# Fitting a helical minibinder to an Arcobacteraceae transposase

The target is a transposase from Arcobacteraceae, possibly a single domain of it: MGLDNFIETAMKSVLKNPIVSVLREINFSSILKQSNFIKREVGVKPYIIILQFLYMFIINKKISTFMKQSSDSFKKDVYYRLLKDKRYNWRKLLLFASVKLINKLSPLQNLTDTKVLIIDDTVEIKRGKYIQGSCKNLWSNKEHRAVNGLNIVSLNYSGSHTDMMLDFSVNYNKNQIVDFQDINVHHLSNAYKRRIEGNSGKNIQAINMLSRALDSGIYADYLLVDSWYAKPNFINEVKQKGIDVITRVANSNKIWQFADKCKTLESLYVQANKTKASKLGNYNLQKTGTFEHSFRKHLNSVYTFI

The starting design is a 64-residue minibinder: MLEEAEEVHEDMLEFFLEDADDDDKEDDLEALDVLWTIGKFLYHLVEVAEFLTGKGGGLKGLFN

This is the structural model for those sequences.
């Protein structure tokens, strides 16, 4: 493939860099093709620009310096056109790159280690007023205050010696938007699809990310979620995809169905211990102890829905 | 190290958001954040490979 020759030619001065070796070993050109970054357009091909961005990370070179010093650099608008092109599916590029990396690490993993998918909510503090999906009054655990920024819901993979983000969704609520969310991009574009998903609710965003990961061949034993996601409908949807859920259920008065009776989960757990029965309608309940492993150190005692 | 690479990421964000009133920059953060995330995974993979092989030579021991 011409891309593999391009990597050697464009990055010859850094051929001993281990990151270039990883790009070659995962066949990054195939990842770009499968995620539709090999599209033929007039001008500079997307994969060249993507490789230049990765090159700058590899050699720790700021873009203004790179553009000044490198004869292979382009004018700012060439990079900008790639970055703003609403047709590219950046989340698909991320997912496929992560799957390839996981598969390359799989022979080096302990086969008995538990593999886990994790839904995580984070806040990225942003100050620009034109950044799509920015919200006001987001609580930042890092900053211990309300901030303006992006609420990112991410799907992560954790296995032996492997922690990778697979996918993300930029979550927003119209009541918290700092700037108007413009959905008037082409309705078939990937930018449109991401923006529509971002307003669908975090439960739907999580299920969609999980579905995409499973469709790409990711295997995991459990999905770990925070207590916010621990709702019967969500757990049931995940179970229908063939994955068990581990979560901490918040102390609440929510009622769960058990046979022909509805009770709180703690009441059902206490009752099950007395009778050795633990069936809860369409799934089994057990209380999972402290879960500490190479992939997540702060998982707590939670209920497992099998 | 990742600290220097993180500065490159922040420099890129600032570079493309330099004109604060430019309405055309709304998607720049997604693409750059994805590329940065892939870059972080590449750094992490190198560290894991060096750990598993006991060598400072990177990934050659992992991939023959």
């Amino acid at each position: 493939m011409g891309l593999d020759n391009f990597i050697e030619t464009a990055m010859k001065s850094v051929l001993k860099n281990p990151i270039v070796s990883v790009l070659r070993e995962i066949n990054f050109s195939s990842i770009l093709k499968q995620s539709n970054f090999i599209k033929r357009e007039v001008g500079v091909k997307p994969y060249i620009i993507i490789l230049q961005f990765l090159y700058m990370f590899i050699i720790n070179k700021k873009i203004s310096t790179f553009m000044k010093q490198s004869s292979d650099s382009f004018k700012k608008d060439v990079y900008y056109r790639l970055l703003k092109d609403k047709r590219y599916n950046w989340r698909k590029l991320l997912l496929f790159a992560s799957v390839k990396l996981i598969n390359k690490l799989s022979p080096l993993q302990n086969l008995t280690d538990t593999k886990v998918l994790i839904i995580d909510d984070t806040v990225e503090i942003k100050r620009g007023k034109y950044i799509q999906g920015s919200c006001k009054n987001l609580w930042s655990n890092k900053e211990h205050r309300a901030v303006n920024g992006l609420n990112i819901v991410s799907l992560n993979y954790s296995g032996s010696h492997t922690d990778m983000m697979l996918d993300f969704s930029v979550n927003y609520n119209k009541n918290q938007i700092v700037d108007f969310q413009d959905i008037n991009v082409h309705h078939l574009s990937n930018a449109y699809k991401r923006r529509i998903e971002g307003n669908s609710g975090k439960n739907i965003q999580a299920i969609n990310m999980l579905s995409r990961a499973l469709d790409s061949g990711i295997y995991a034993d459990y999905l770990l979620v925070d207590s916010w996601y621990a709702k019967p409908n969500f757990i049931n949807e995940v179970k229908q995809k063939g994955i068990d859920v581990i979560t901490r259920v918040a102390n609440s008065n929510k009622i769960w169905q058990f046979a022909d009776k509805c009770k709180t989960l703690e009441s059902l757990y206490v009752q099950a211990n007395k009778t050795k029965a633990s069936k809860l309608g369409n799934y089994n309940l057990q209380k999972t102890g402290t879960f500490e492993h190479s992939f997540r150190k702060h998982l707590n005692s939670v209920y497992t829905f099998i | 190290m990742l600290e220097e690479a993180e500065e490159v990421h922040e420099d890129m964000l600032e570079f493309f958001l330099e004109d604060a009133d430019d309405d055309d920059k709304e998607d720049d953060l997604e693409a750059l954040d994805v590329l940065w995330t892939i870059g972080k995974f590449l750094y992490h993979l190198v560290e894991v490979a060096e750990f598993l092989t006991g060598k400072g030579g990177g990934l050659k021991g992992l991939f023959n």

The site is mostly helical, with a hydrophobic surface that includes the target's Phe53, Phe57, Trp90 and Leu101, bordered by lysines and arginines. The binder covers it with two helices and a trailing loop. All structures and mutation effects here are inferred by computation, with nothing measured. Each variant is made from the best design so far, called the reference, and compared with it.

## Along the two helices

The predicted verdict on D11W is an impaired binder. The binder's Asp11 rests against the target's Lys62 and hydrogen-bonds to the backbone of neighbouring Ile63. Tryptophan cannot accept a hydrogen bond as a carboxylate does, which may explain the loss, though the variant's pose is too uncertain to confirm it.

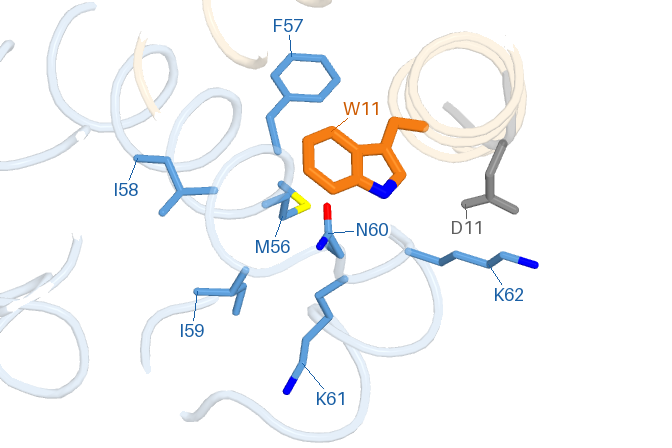
D11W laid onto the reference pose near target residues Met56 to Lys62, with the old side chain gray, the new one orange and the target's residues blue. Each close-up shows one of several predicted models, with close polar atoms joined by dashes; the discussion ignores those that don't recur across predictions.

Following L29F, the binder is expected to hold the target more weakly. Its Leu29, on the second helix, touches the target's Lys126. A rigid ring may fit this spot less easily, but there is no reliable pose in which to check.

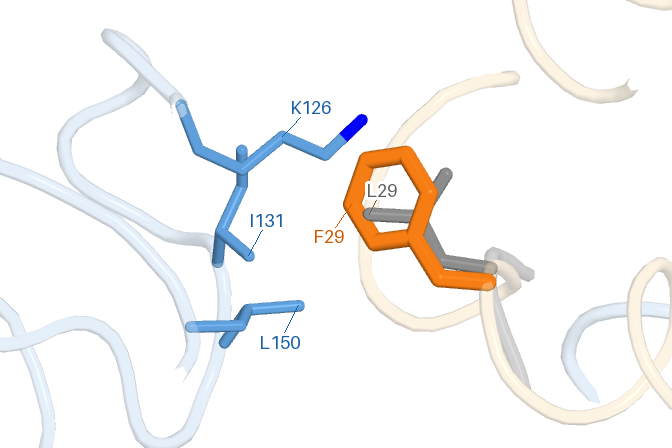
L29F beside the target's Lys126, Ile131 and Leu150.

The W36F variant is predicted to bind much like the reference. Either ring lies against the target's Phe57, suggesting that the smaller aromatic is enough for this contact.

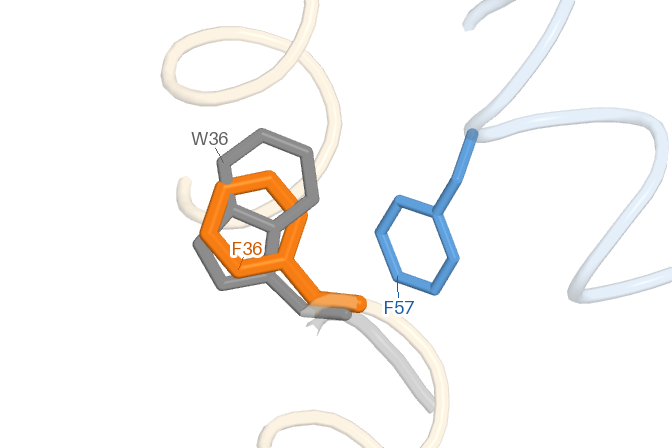
W36F beside the target's Phe57.

L35I leaves the binder's modelled potency about the same. Its Leu35 meets the target's Phe53 and Trp90, and isoleucine also reaches Ile50, Leu54 and Phe57. Touching more neighbours need not help where a hydrophobic side chain already fits.

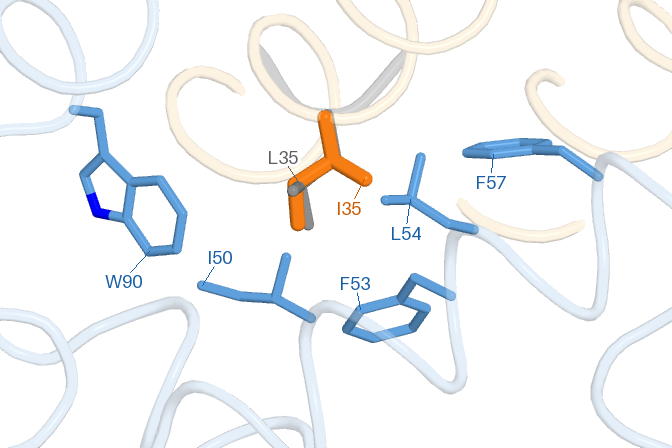
L35I among the target's Ile50, Phe53, Leu54, Phe57 and Trp90.

## The first helix and the loops

The computed effect of M12D on affinity is strongly detrimental. The binder's Met12 nestles among the target's Phe53, Met56, Phe57 and Ile63. The variant cannot be placed with confidence, but aspartate would likely both give up that packing and bury a charge in oily surroundings.

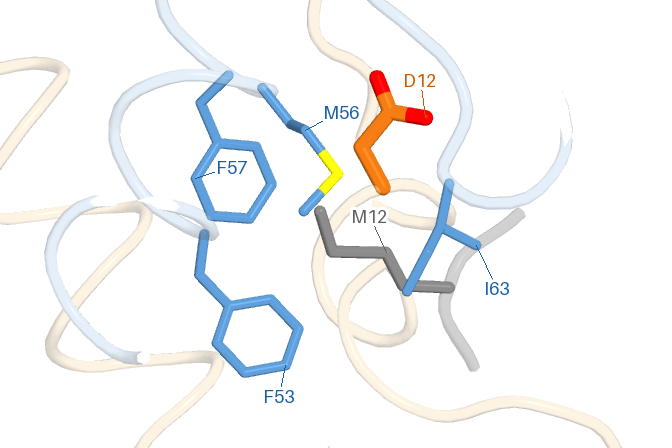
M12D laid onto the reference pose, with the target's Phe53, Met56, Phe57 and Ile63.

Adding H9K should make little difference to predicted binding. Histidine and lysine both lean on the target's Phe57, so lysine's hydrocarbon stem can apparently stand in for the ring.

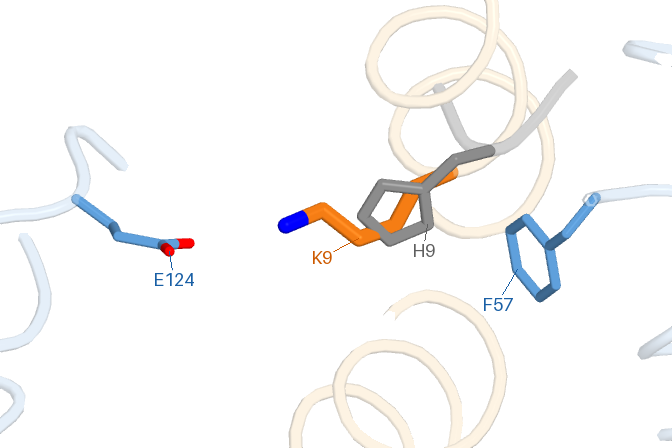
H9K with the target's Phe57 and Glu124.

For L13M, the predicted verdict is an equivalent binder. Neither side chain keeps a steady contact with the target, so there is little at the interface to change.

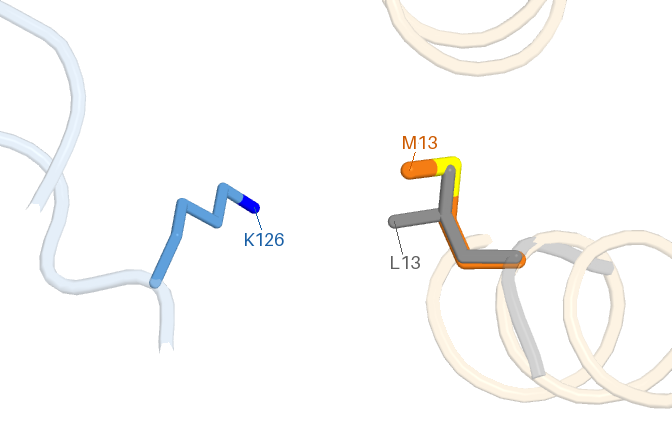
L13M near the target's Lys126.

Following M12V, modelled binding is weaker, and the pose is uncertain. Valine is hydrophobic, but it is short and branched, and probably cannot fill the space methionine occupies by the target's Phe53 and Phe57. The milder loss than with aspartate suggests that both reach and nonpolar character matter.

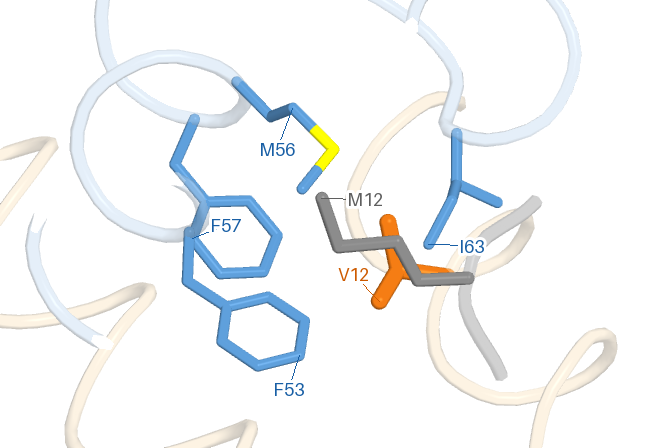
M12V among the target's Phe53, Met56, Phe57 and Ile63.

The D21T variant is about level with the reference in computed binding. In the loop between the binder's helices, Asp21 only grazes the target's Lys129 and Tyr130, and threonine only grazes Tyr80. Neither appears to contribute much directly.

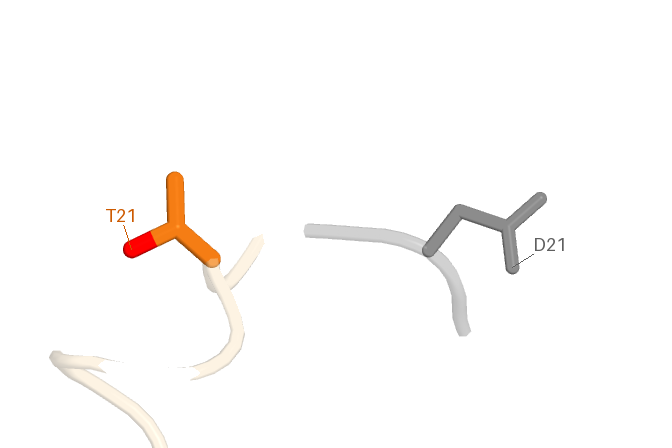
D21T with the old binder laid onto the new pose and no target residue close enough to draw.

L59K renders the binder neither more nor less potent in the prediction. Its Leu59, in the trailing loop, touches the target's Val22, whereas lysine finds no lasting partner. That contact seems dispensable, and the starting design remains the reference.

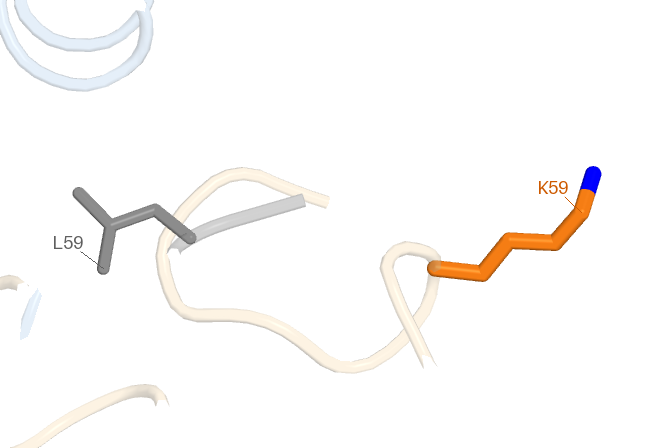
L59K with the old binder laid onto the new pose and no target residue within drawing range.

## The two ends of the second helix

The predicted effect of L45Y on affinity is strongly beneficial. The binder's Leu45 sits against the target's Val22, Leu101 and Leu105. Tyrosine keeps these partners and adds Lys104, plausibly because its ring fills more of the surface and can lie along the lysine's stem. Nearby contacts shift too: the binder's His44 now meets the target's Met164, while the binder's Phe63 leaves Lys104. This variant becomes the reference.

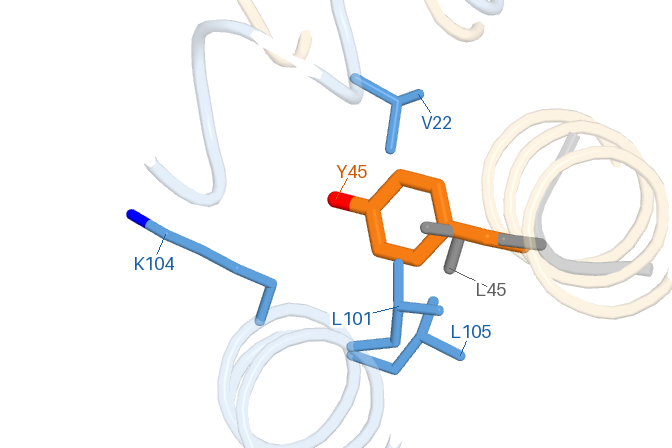
L45Y among the target's Val22, Leu101, Lys104 and Leu105.

Adding D28V is expected to make binding much tighter. In the reference, the binder's Asp28 merely brushes the target's Lys126, Ile131 and Leu150. Valine instead settles against the target's Tyr80, Leu83 and Lys84, whose ring and hydrocarbon portions probably suit a nonpolar neighbour better than a carboxylate.

The binder also gathers around that tyrosine: its Ala20 touches it, and its Asp24 and the backbone of its Asp21 form hydrogen bonds to it. The reference is now L45Y/D28V.

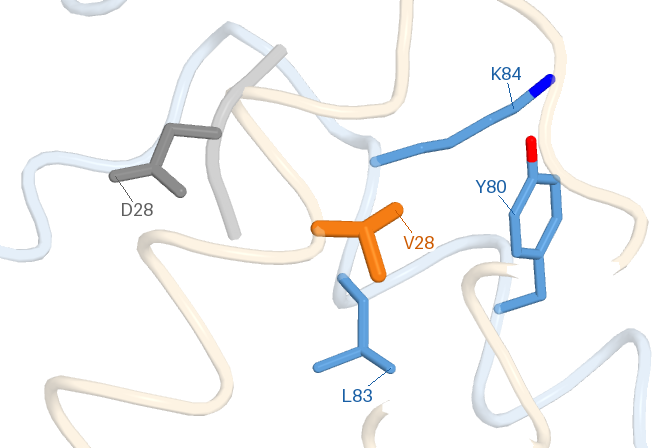
D28V with the old binder laid onto the new pose, beside the target's Tyr80, Leu83 and Lys84.

## The end of the first helix

The computed verdict on E18K is an equivalent binder. The binder's Glu18 hardly reaches the target's Lys129, and lysine makes similarly faint contact with the target's Lys76. Even a charge reversal seems to matter little at this edge.

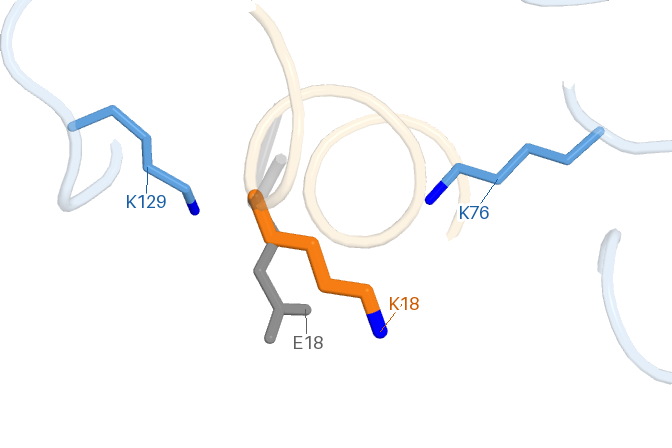
E18K near the target's Lys76 and Lys129.

Following E18D, the binder is predicted to bind about as strongly as before. The shorter acid still only skims the target's Lys129, again suggesting a peripheral position. Neither mutation of Glu18 is kept.

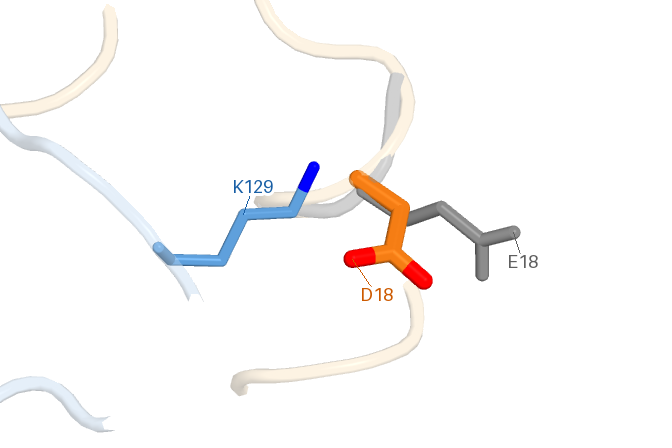
E18D near the target's Lys129.

## The middle and start of the second helix

The G39Y variant is a stronger predicted binder than the reference. With no side chain, the binder's Gly39 scarcely meets the target's Leu54. Tyrosine reaches the target's Ile19, Phe57 and Ile58, apparently filling vacant hydrophobic space, and replacing glycine may also steady the helix. The gain comes despite some lost contacts, including a hydrogen bond from the binder's Tyr43 to the backbone of the target's Phe57. The reference becomes L45Y/D28V/G39Y.

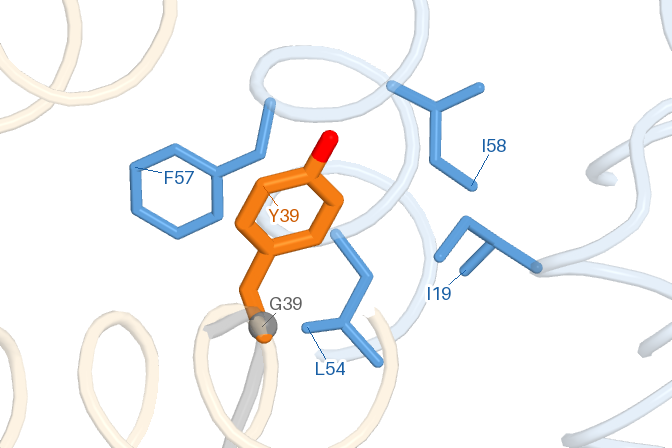
G39Y among the target's Ile19, Leu54, Phe57 and Ile58.

K25F leaves modelled potency essentially unchanged. The binder's Lys25 hydrogen-bonds to the backbone of the target's Tyr130, while phenylalanine lies against neighbouring Ile131. One interaction may simply offset the other, and lysine stays.

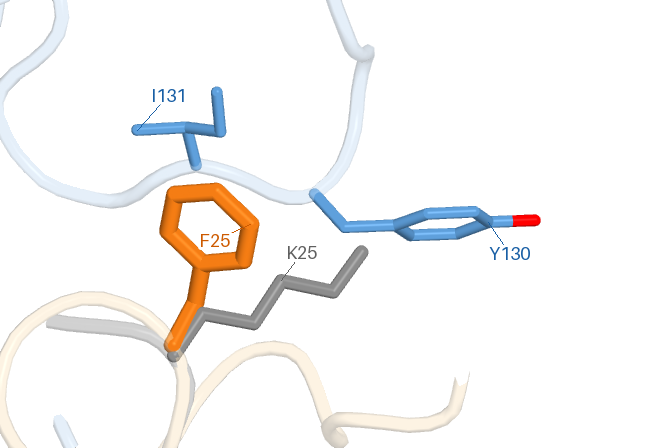
K25F beside the target's Tyr130 and Ile131.

No appreciable effect on affinity is expected from Y39F. Phenylalanine keeps the contacts with the target's Ile19, Phe57 and Ile58, implying that the hydroxyl adds little to what the ring provides. The reference retains tyrosine.

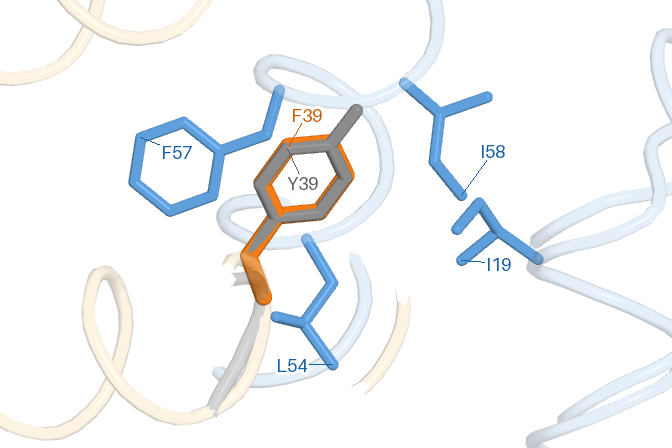
Y39F among the target's Ile19, Leu54, Phe57 and Ile58.

## What this target wants from a binder

The best design overall is L45Y/D28V/G39Y, with a confidently modelled interface and far better predicted binding than the start.

Its sequence is: MLEEAEEVHEDMLEFFLEDADDDDKEDVLEALDVLWTIYKFLYHYVEVAEFLTGKGGGLKGLFN

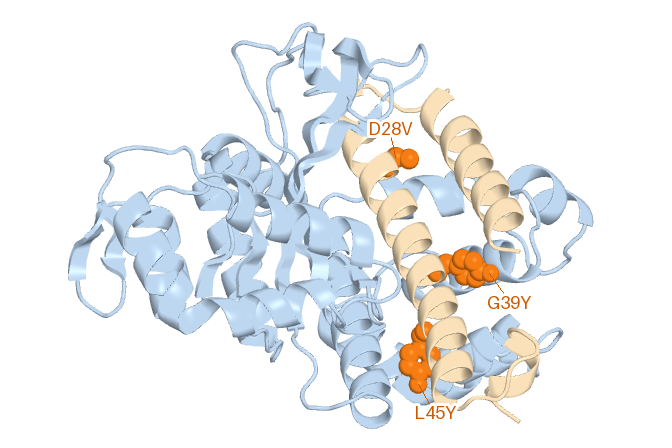
The final complex, with the target pale blue, the binder pale orange and the side chains changed by L45Y/D28V/G39Y as orange spheres.

The predictions favor hydrophobic coverage along the binder's second helix: a compact nonpolar valine at 28 against the target's Tyr80 and Leu83, an aromatic ring at 39 against the target's Ile19, Phe57 and Ile58, and tyrosine at 45 beside the target's Leu101 and Lys104. On the first helix, they favor a long nonpolar side chain at 12 and the hydrogen-bonding aspartate at 11.

The binder's Phe15 and Phe16 add packing, and its Glu26, Asp27 and Glu30 form salt bridges with the target's basic border, though no variant tests these residues. Binder positions 9, 13, 18, 21, 25, 35, 36 and 59 tolerate the substitutions tried without a clear gain. The predictions argue against an acid or a short side chain at 12, and against bulky rings in place of Asp11 or Leu29.